Side-chain substitutions in a nanobody against DNA gyrase subunit A

The site on DNA gyrase subunit A from Micrococcaceae posed a problem of mixed chemistry. Its largely helical surface set leucines and isoleucines among acidic, basic and amide side chains, so a binder had to cover nonpolar patches without leaving nearby polar groups buried and unpaired. All structures and binding outcomes described here were computed, not measured.

Target sequence, possibly a single domain: MHESELQTKQEMMILEALVQAIDRREEVFDAIGSSENLDEANLRVSQLLGVGENCGRAVLDMQARRFTRDQRQILALHLEELRSKLSRAQ

Starting nanobody (VHH): QVQLQESGGGLVQAGGSLRLSCTYSGQTFDIFALGWFRQAPGKERETVATILVFSSITQYADAVKGRFTISRDNAKDTVYLEMNSLKPEDTAVYYCASRDIGGGPDYYDNWGQGTQVTVSS

Modelled complex:
């Protein structure tokens, strides 16, 4: 796999996790609030969203300001741009 | 907003090695990617190497593959460029830059001041 395509796929996976986390924010914050530390929170959030630990770390690091509707839309548009980039590379 | 500061540039003989460092600070939780870029006199700025923050997946320009290595020390909020087998054509101002998680895939929105690398024959 070309280095550029690998970066794009990884970026897409992260963005998908962030958008899912925003959409399921009540479940995400419940999982975080039930956790004793960041390692546990990462595991719980990763399991909740069905994603890898890199994605879970990205969710935990996301600023609260990203949960507004316009910020979600920015992330979703970025994700679609990456999907288009991968389609053209094939 | 993210502040970036490069260091480690200088004059080096062809075939030599140099390590650039870039410290970043501010709203660093929003950083999605970091990169090294360079601009030689009379030329456009070009990508040298990039690294994704959450996966550590790297990308290199063809001209530097096998010679340069980008890496990151998360504990020190620092990204590095190890430059080996340097050539005169590597002479340029090297910039560190970051890309926000909300930015487009090729848009780096925070830039350092740059550090000069000069490779003499």
């Amino acid at each position: 796999m070309h280095e550029s395509e690998l970066q794009t796929k990884q970026e897409m996976m992260i963005l998908e996790a962030l958008v899912q986390a925003i959409d399921r924010r009540e479940e995400v914050f419940d999982a975080i609030g039930s956790s004793e530390n960041l390692d546990e929170a990462n595991l719980r959030v990763s399991q909740l969203l069905g994603v890898g630990e890199n994605c879970g770390r990205a969710v935990l690091d996301m600023q609260a300001r990203r949960f507004t509707r316009d910020q979600r839309q920015i992330l979703a548009l970025h994700l679609e741009e990456l999907r288009s980039k991968l389609s053209r590379a094939q | 907003q993210v502040q970036l500061q490069e260091s480690g540039g200088g004059l080096v003989q062809a075939g030599g090695s140099l390590r650039l460092s870039c410290t970043y600070s501010g709203q660093t939780f929003d950083i999605f990617a970091l990169g090294w870029f360079r601009q030689a006199p009379g030329k456009e700025r070009e990508t040298v190497a990039t690294i994704l923050v959450f996966s550590s997946i790297t990308q290199y320009a063809d001209a530097v593959k096998g010679r340069f290595t980008i890496s990151r020390d998360n504990a020190k909020d620092t990204v590095y460029l190890e430059m080996n087998s340097l050539k005169p054509e590597d002479t340029a101002v090297y910039y560190c830059a970051s890309r926000d998680i909300g930015g487009g895939p090729d848009y780096y929105d925070n830039w350092g001041q740059g550090t000069q690398v000069t490779v003499s024959s």

Residues were numbered sequentially along each chain, without an antibody numbering scheme. In the starting model, the binder's F32 in CDR1 lay against target E11, I14 and L15, while CDR2 ran along target Q7, Q10 and the stretch from R57 to D61. In CDR3, the binder's R99, D100 and D106 formed salt bridges with target E11, R66 and K85, respectively. Each candidate was made from the template, meaning the best design so far, and compared with it. All substitutions were in the binder.

(1) T50S shortened a CDR2 threonine that was hydrogen-bonded to target Q7. The binder bearing T50S was predicted to perform like the template, which was retained. Serine kept the hydrogen bond, and the binder's I101 gained contact with target R66. The threonine methyl group apparently contributed little.

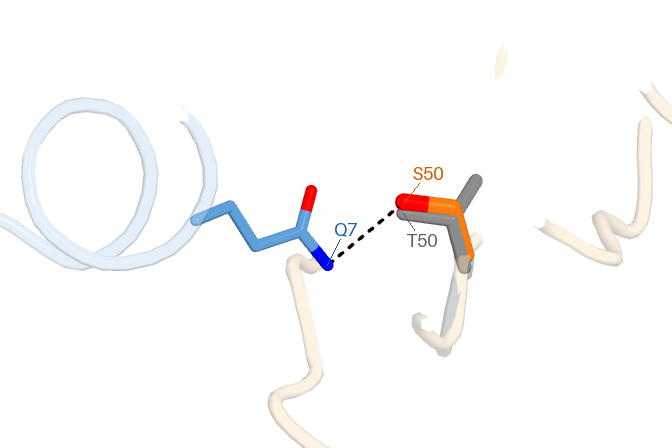
T50S beside target Q7, with the old side chain in gray, the new one in orange and target residues in blue. Dashes in these pictures mark polar contacts in a single prediction; some don't hold up in repeat predictions, and the text doesn't count them.

(2) F54Y added a hydroxyl to a CDR2 ring that rested against target R57, A58 and D61, at a position whose backbone hydrogen-bonded to R57. All told, the F54Y variant was predicted to bind more strongly, and it became the template. Tyrosine kept the ring contacts, reached target I14 and formed a hydrogen bond to target D61, although the backbone bond was no longer seen. A ring with a polar tip probably suited a patch where nonpolar surface bordered a carboxylate.

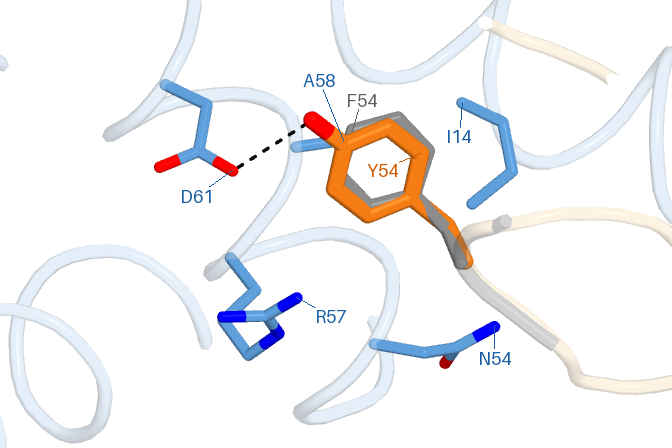
F54Y among target I14, N54, R57, A58 and D61.

(3) S55R replaced a CDR2 serine that touched target Q10, and G102Y replaced a CDR3 glycine that only grazed target R66 and I74. After both substitutions, the binder was expected to hold the target more loosely than the template did. The arginine hydrogen-bonded to Q10, the tyrosine lay against target R66, I74 and L75, and the binder's I101 reached target L15. However, the backbone bond from the binder's G103 to target H78 was lost. The added bulk may have displaced the loop, but neither substitution could be blamed individually.

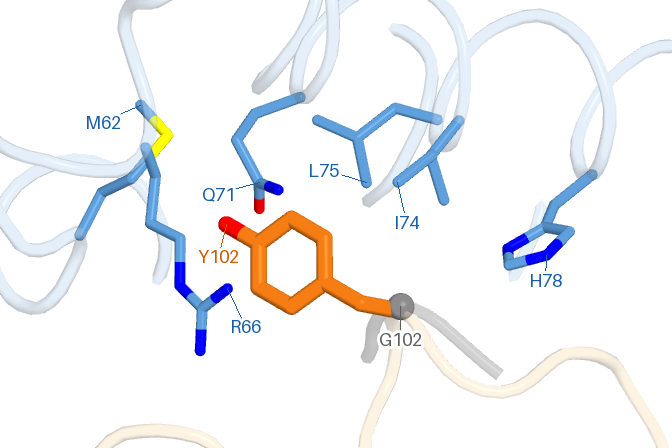
G102Y with target R66, I74, L75 and H78.

(4) L52Y replaced a CDR2 leucine that lay against target Q7. In the L52Y variant, predicted recognition of the target was far poorer than in the template. Tyrosine still touched Q7 and hydrogen-bonded to target E11, and the binder's F29 reached target Q63. Meanwhile, the binder's T50 and I57 lost their backbone-mediated hydrogen bonds with Q7, and its S55 left target Q10. In this pose, the larger ring seemed to fit only by prying its neighbors off the helix.

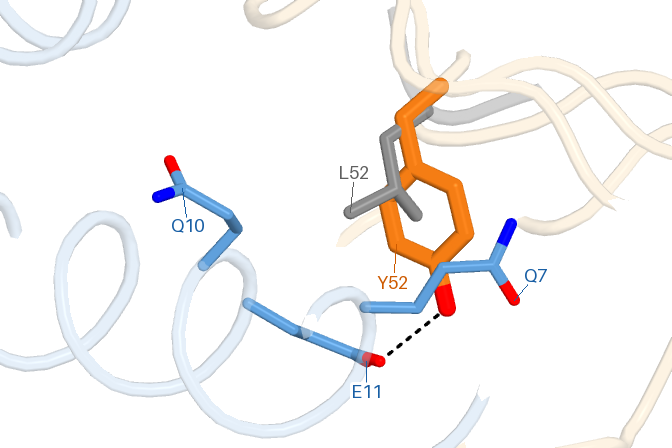
L52Y near target Q7, Q10 and E11.

(5) G102D placed an acid at the CDR3 glycine that lightly brushed target R66 and I74. With G102D, computed binding came out about equal to that of the template, so the glycine stayed. Aspartate formed a salt bridge with R66. The cost of stripping water from the charges may have offset the attraction.

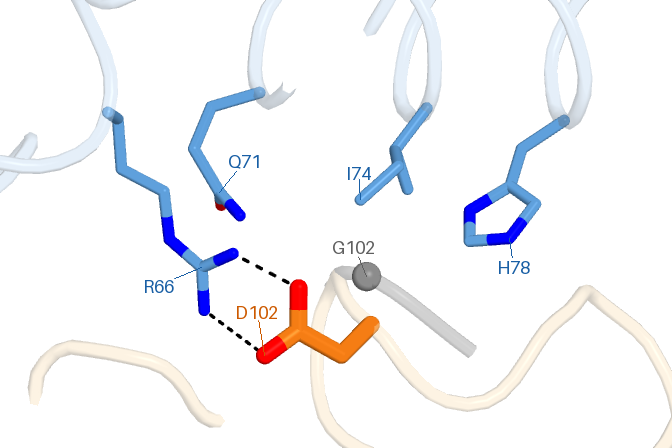
G102D with target R66, Q71, I74 and H78.

(6) F29K, L52Y and G103S were introduced together. The binder's F29 in CDR1 had touched target D61, its L52 had touched target Q7, and its G103 backbone had bonded to target H78. The binder bearing all three was predicted to underperform the template by a wide margin. Lysine paired with D61 and touched target Q63, tyrosine bonded to target E11, and serine preserved the H78 bond. The binder's T50 and I57 again lost their backbone-mediated bonds with Q7, suggesting the same crowding seen with L52Y alone.

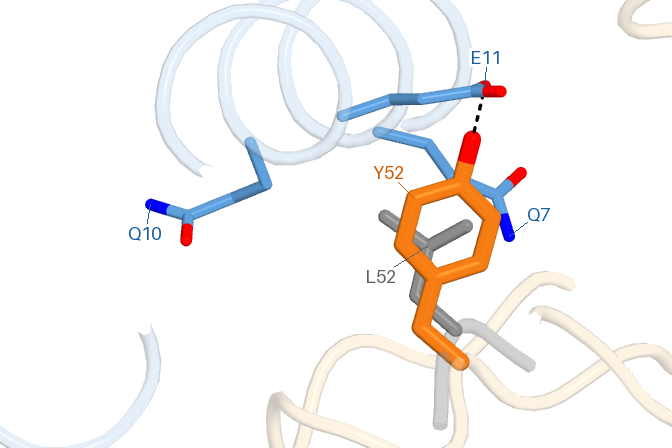
L52Y, from the triple substitution, near target Q7, Q10 and E11.

(7) T50R replaced the threonine bonded to target Q7, and P105R replaced a CDR3 proline that rested against target E81 and L82. All told, this variant was predicted to bind far more weakly. The binder's R50 formed a salt bridge with target E11, but its R105 made only glancing contact with the like-charged target K85. The pose shifted: the binder's F29 moved from target D61 toward Q63, R65 and R66, its D30 lost the salt bridge to target R65, and its L52 left Q7. Crowding at position 50, loss of the proline's fit, or both could have been responsible.

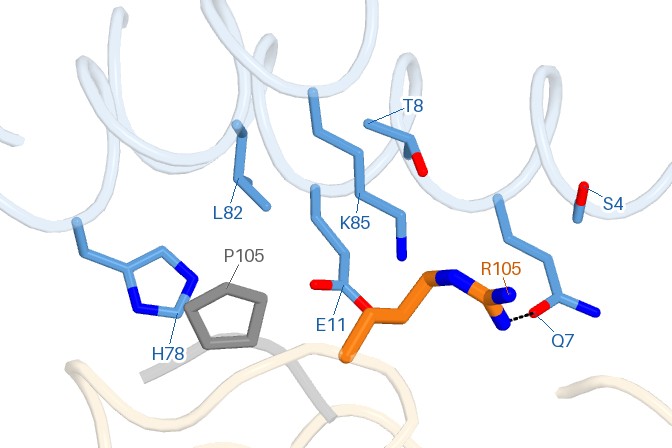
P105R with target H78, L82 and K85.

(8) F29Y, L52R and G102S altered binder residues that had, respectively, touched target D61, touched target Q7 and skimmed target R66 and I74. After these substitutions, the binder was expected to hold the target much more loosely than the template did. The model could not place it reliably, so no contacts were available to explain the result.

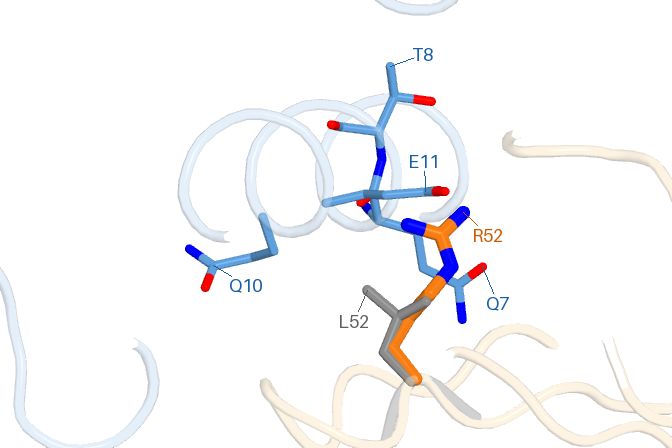
L52R near target Q7, T8, Q10 and E11, with the variant laid onto the earlier design's pose.

(9) Y54D replaced the tyrosine that covered target I14, R57, A58 and D61 and hydrogen-bonded to the last of these. In the Y54D variant, predicted recognition was far poorer than in the template. No dependable binding geometry emerged. Removing the ring and bringing a negative charge near target D61 were both plausible causes.

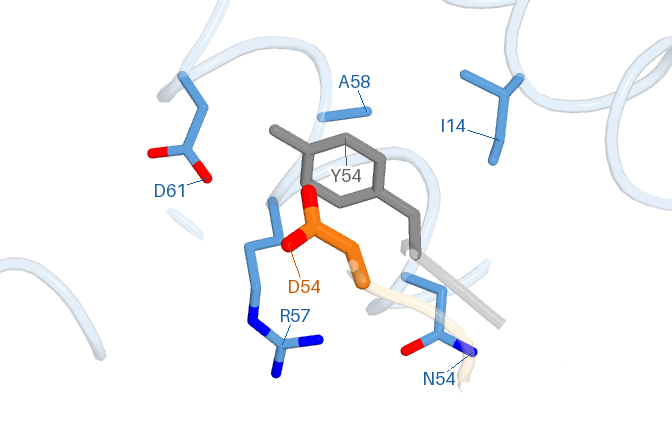
Y54D with target I14, R57, A58 and D61.

(10) D106Q neutralized the CDR3 aspartate that paired with target K85. With D106Q, computed binding came out about equal to that of the template, which was kept. Glutamine made only faint contact with K85, so the salt bridge appeared to be dispensable.

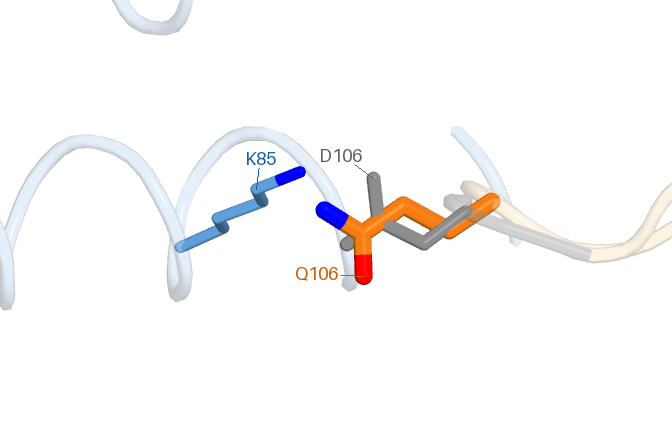
D106Q beside target K85.

(11) S55G and S56G removed adjacent CDR2 side chains, the first touching target Q10 and the second making no lasting target contact. The binder bearing both glycines was predicted to outperform the template and replaced it. The pose shifted, and the backbone of the binder's G55 hydrogen-bonded to target D61. The binder's F29 left D61 for target Q63, R65 and R66, making a backbone bond to R66. Its Y54 now lay against target L18, A58, D61 and M62, and its L52 against target E11. The salt bridge from binder D30 to target R65 was lost, as was the backbone-mediated bond between binder T50 and target Q7. Glycine's conformational freedom probably let the loop settle differently, although the two substitutions were not tested separately.

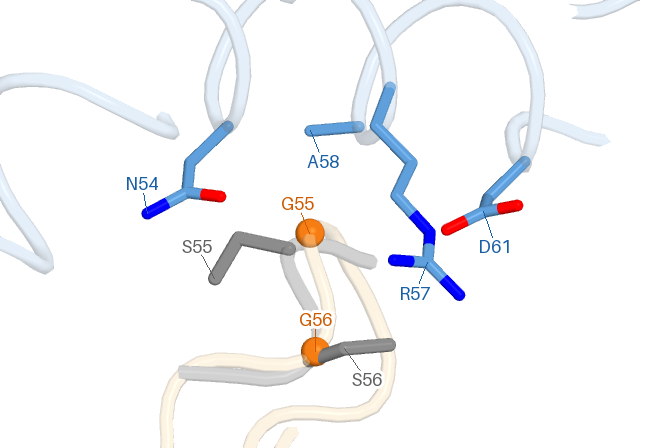
S55G and S56G near target N54, R57, A58 and D61, with the old binder laid onto the new pose.

(12) F29L, Y54R and G55Y were combined. The binder's F29 had contacted target Q63, R65, R66 and Q71, its Y54 had covered the patch around target L18 and M62, and its G55 had bonded to target D61. All told, this variant was predicted to bind more weakly than the template. In a shifted pose, leucine scarcely reached Q63, arginine made only a backbone bond to target R57, and the new tyrosine touched target I14, N54 and A58. The binder's D100 paired with target R66, but its F32 left target L15 and its D106 approached the like-charged target E81. The new ring apparently did not compensate for the contacts surrendered at all three positions.

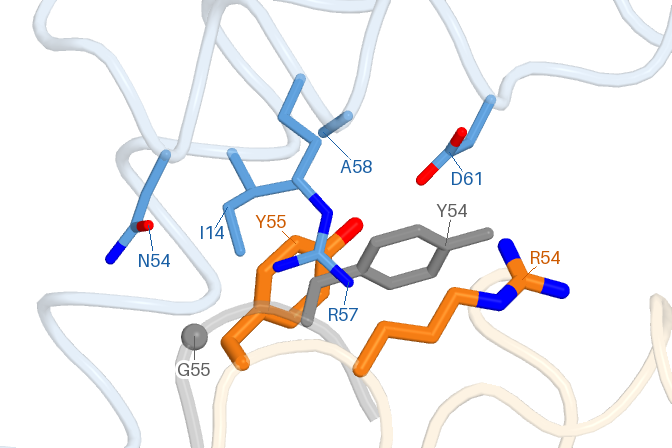
Y54R and G55Y with target I14, N54, R57, A58 and D61, the old binder being laid onto the new pose.

(13) T50S and G104A altered residues in marginal contact with target Q7 and H78, respectively, while G55R replaced the glycine bonded to target D61. After these substitutions, the binder was expected to hold the target far more loosely than the template did. Serine remained marginal, alanine met H78, and arginine bonded to target Q10 and touched target I14, giving up D61. The binder slid toward its earlier pose, with its F29 back at D61 and its L52 back at Q7. Loss of the glycine was a likely cause, but it was not isolated.

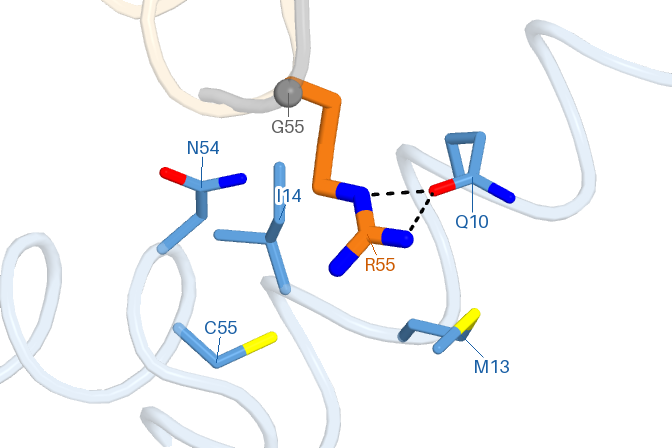
G55R near target Q10, M13, I14 and N54, with the old binder laid onto the new pose.

(14) F29W and Y54W enlarged the ring beside target Q63, R65, R66 and Q71 and the ring over target L18, A58, D61 and M62. In this variant, predicted recognition was far poorer than in the template. The modelled placement was too uncertain to assign contacts. Either tryptophan may have been too large for its site.

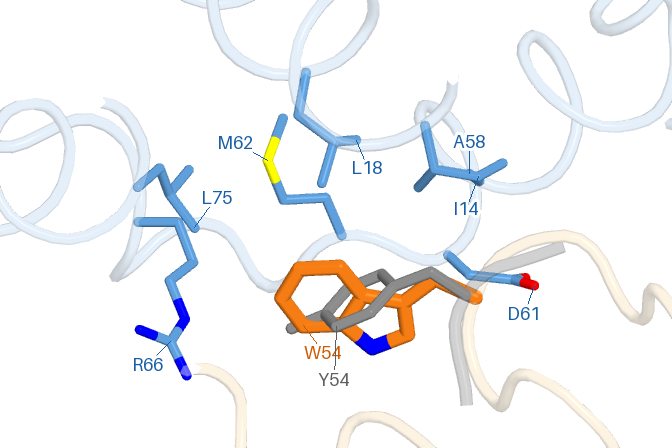
Y54W with target L18, A58, D61 and M62.

(15) Y54K replaced the tyrosine lying over target L18, A58, D61 and M62. With Y54K, computed binding came out much weaker than for the template. Lysine formed a salt bridge with D61 and touched A58 but lost L18 and M62. The pose shifted, drawing the binder's F29 away from target R65 and R66 and restoring earlier contacts with target Q7. Since both an acid and a base had fared poorly here, the position seemed to need ring packing more than charge.

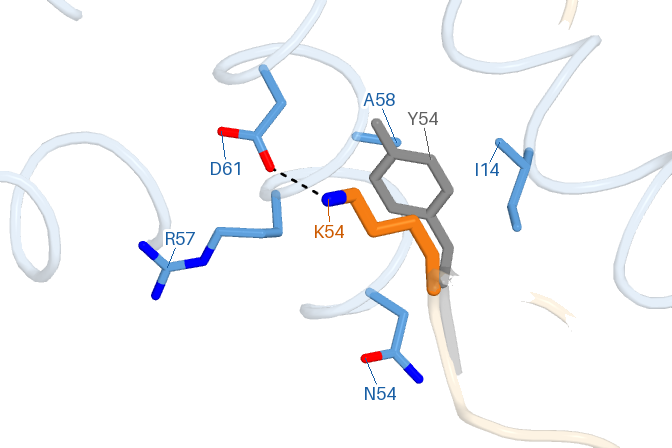
Y54K near target I14, R57, A58 and D61, with the old binder laid onto the new pose.

(16) F29K, L52Y and G103S were introduced together on the double-glycine template. Here the binder's F29 lay along target Q63, R65, R66 and Q71, its L52 touched target E11, and its G103 only brushed target H78. The binder bearing all three was predicted to outperform the template by a wide margin and was carried forward. Position 29 made backbone bonds to Q63 and R66, with no salt bridge. The new tyrosine bonded to E11 and lay against target I14, and the serine's backbone bonded to H78. The binder's Y54 gained a hydrogen bond to Q63, while its I101 traded target L75 and H78 for R66. The same substitutions had fared far worse in candidate 6, when the template lacked the two glycines. The rearranged CDR2 had probably made room for the ring at position 52, although no single substitution could be credited.

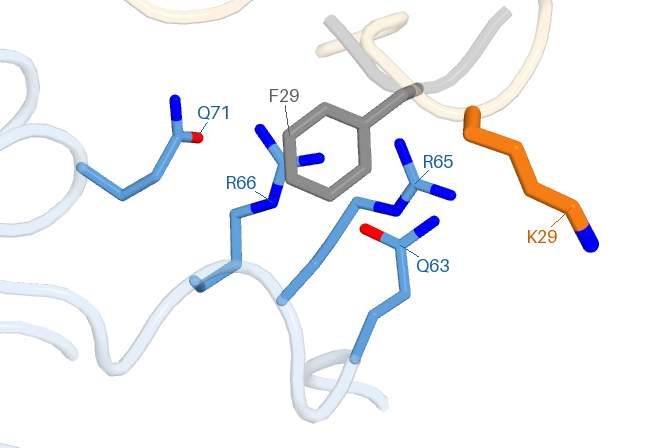
F29K with target Q63, R65, R66 and Q71.

Candidate 16 was the best design overall, carrying F29K, L52Y, F54Y, S55G, S56G and G103S. Its interface was modelled with confidence, and its predicted binding was far stronger than that of the starting nanobody.

Final sequence: QVQLQESGGGLVQAGGSLRLSCTYSGQTKDIFALGWFRQAPGKERETVATIYVYGGITQYADAVKGRFTISRDNAKDTVYLEMNSLKPEDTAVYYCASRDIGSGPDYYDNWGQGTQVTVSS

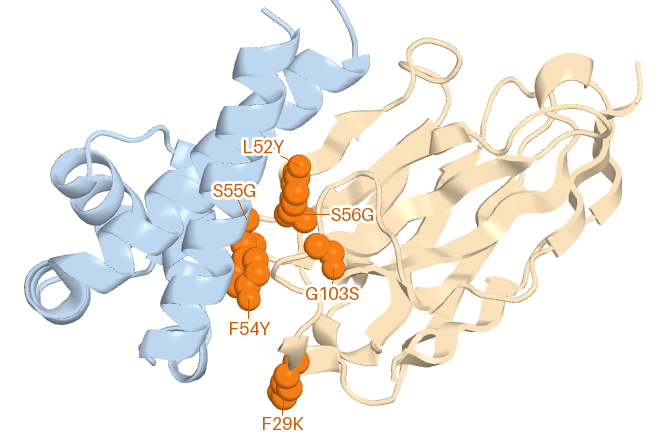
The final complex, with the target in pale blue, the binder in pale orange and side chains that differ from the start as orange spheres.

The predictions favored a binder that covered this target's nonpolar patches with hydroxyl-tipped rings and met its polar groups largely through backbone hydrogen bonds. The clearest preference was for tyrosine at binder position 54, over target L18, A58, D61 and M62. Glycines at binder positions 55 and 56 accompanied a backbone bond to target D61. Only with them in place was tyrosine at position 52, against target E11 and I14, part of a favored design, together with lysine at 29 and serine at 103, positions that bonded to target Q63, R66 and H78 through the backbone. The binder's F32, I57 and I101 supplied further nonpolar contact, and its D30 and R99 paired with target R66 and E11, though none of these was varied.

The predictions disfavored charged residues at position 54 and tyrosine at position 52 in the serine-containing loop. Combinations that put large side chains at position 55, arginines at 50 and 105, or tryptophans at 29 and 54 also fared poorly. Adding a salt bridge at position 102 or removing one at 106 made little predicted difference, so fit and loop conformation appeared to matter more than additional charge pairs.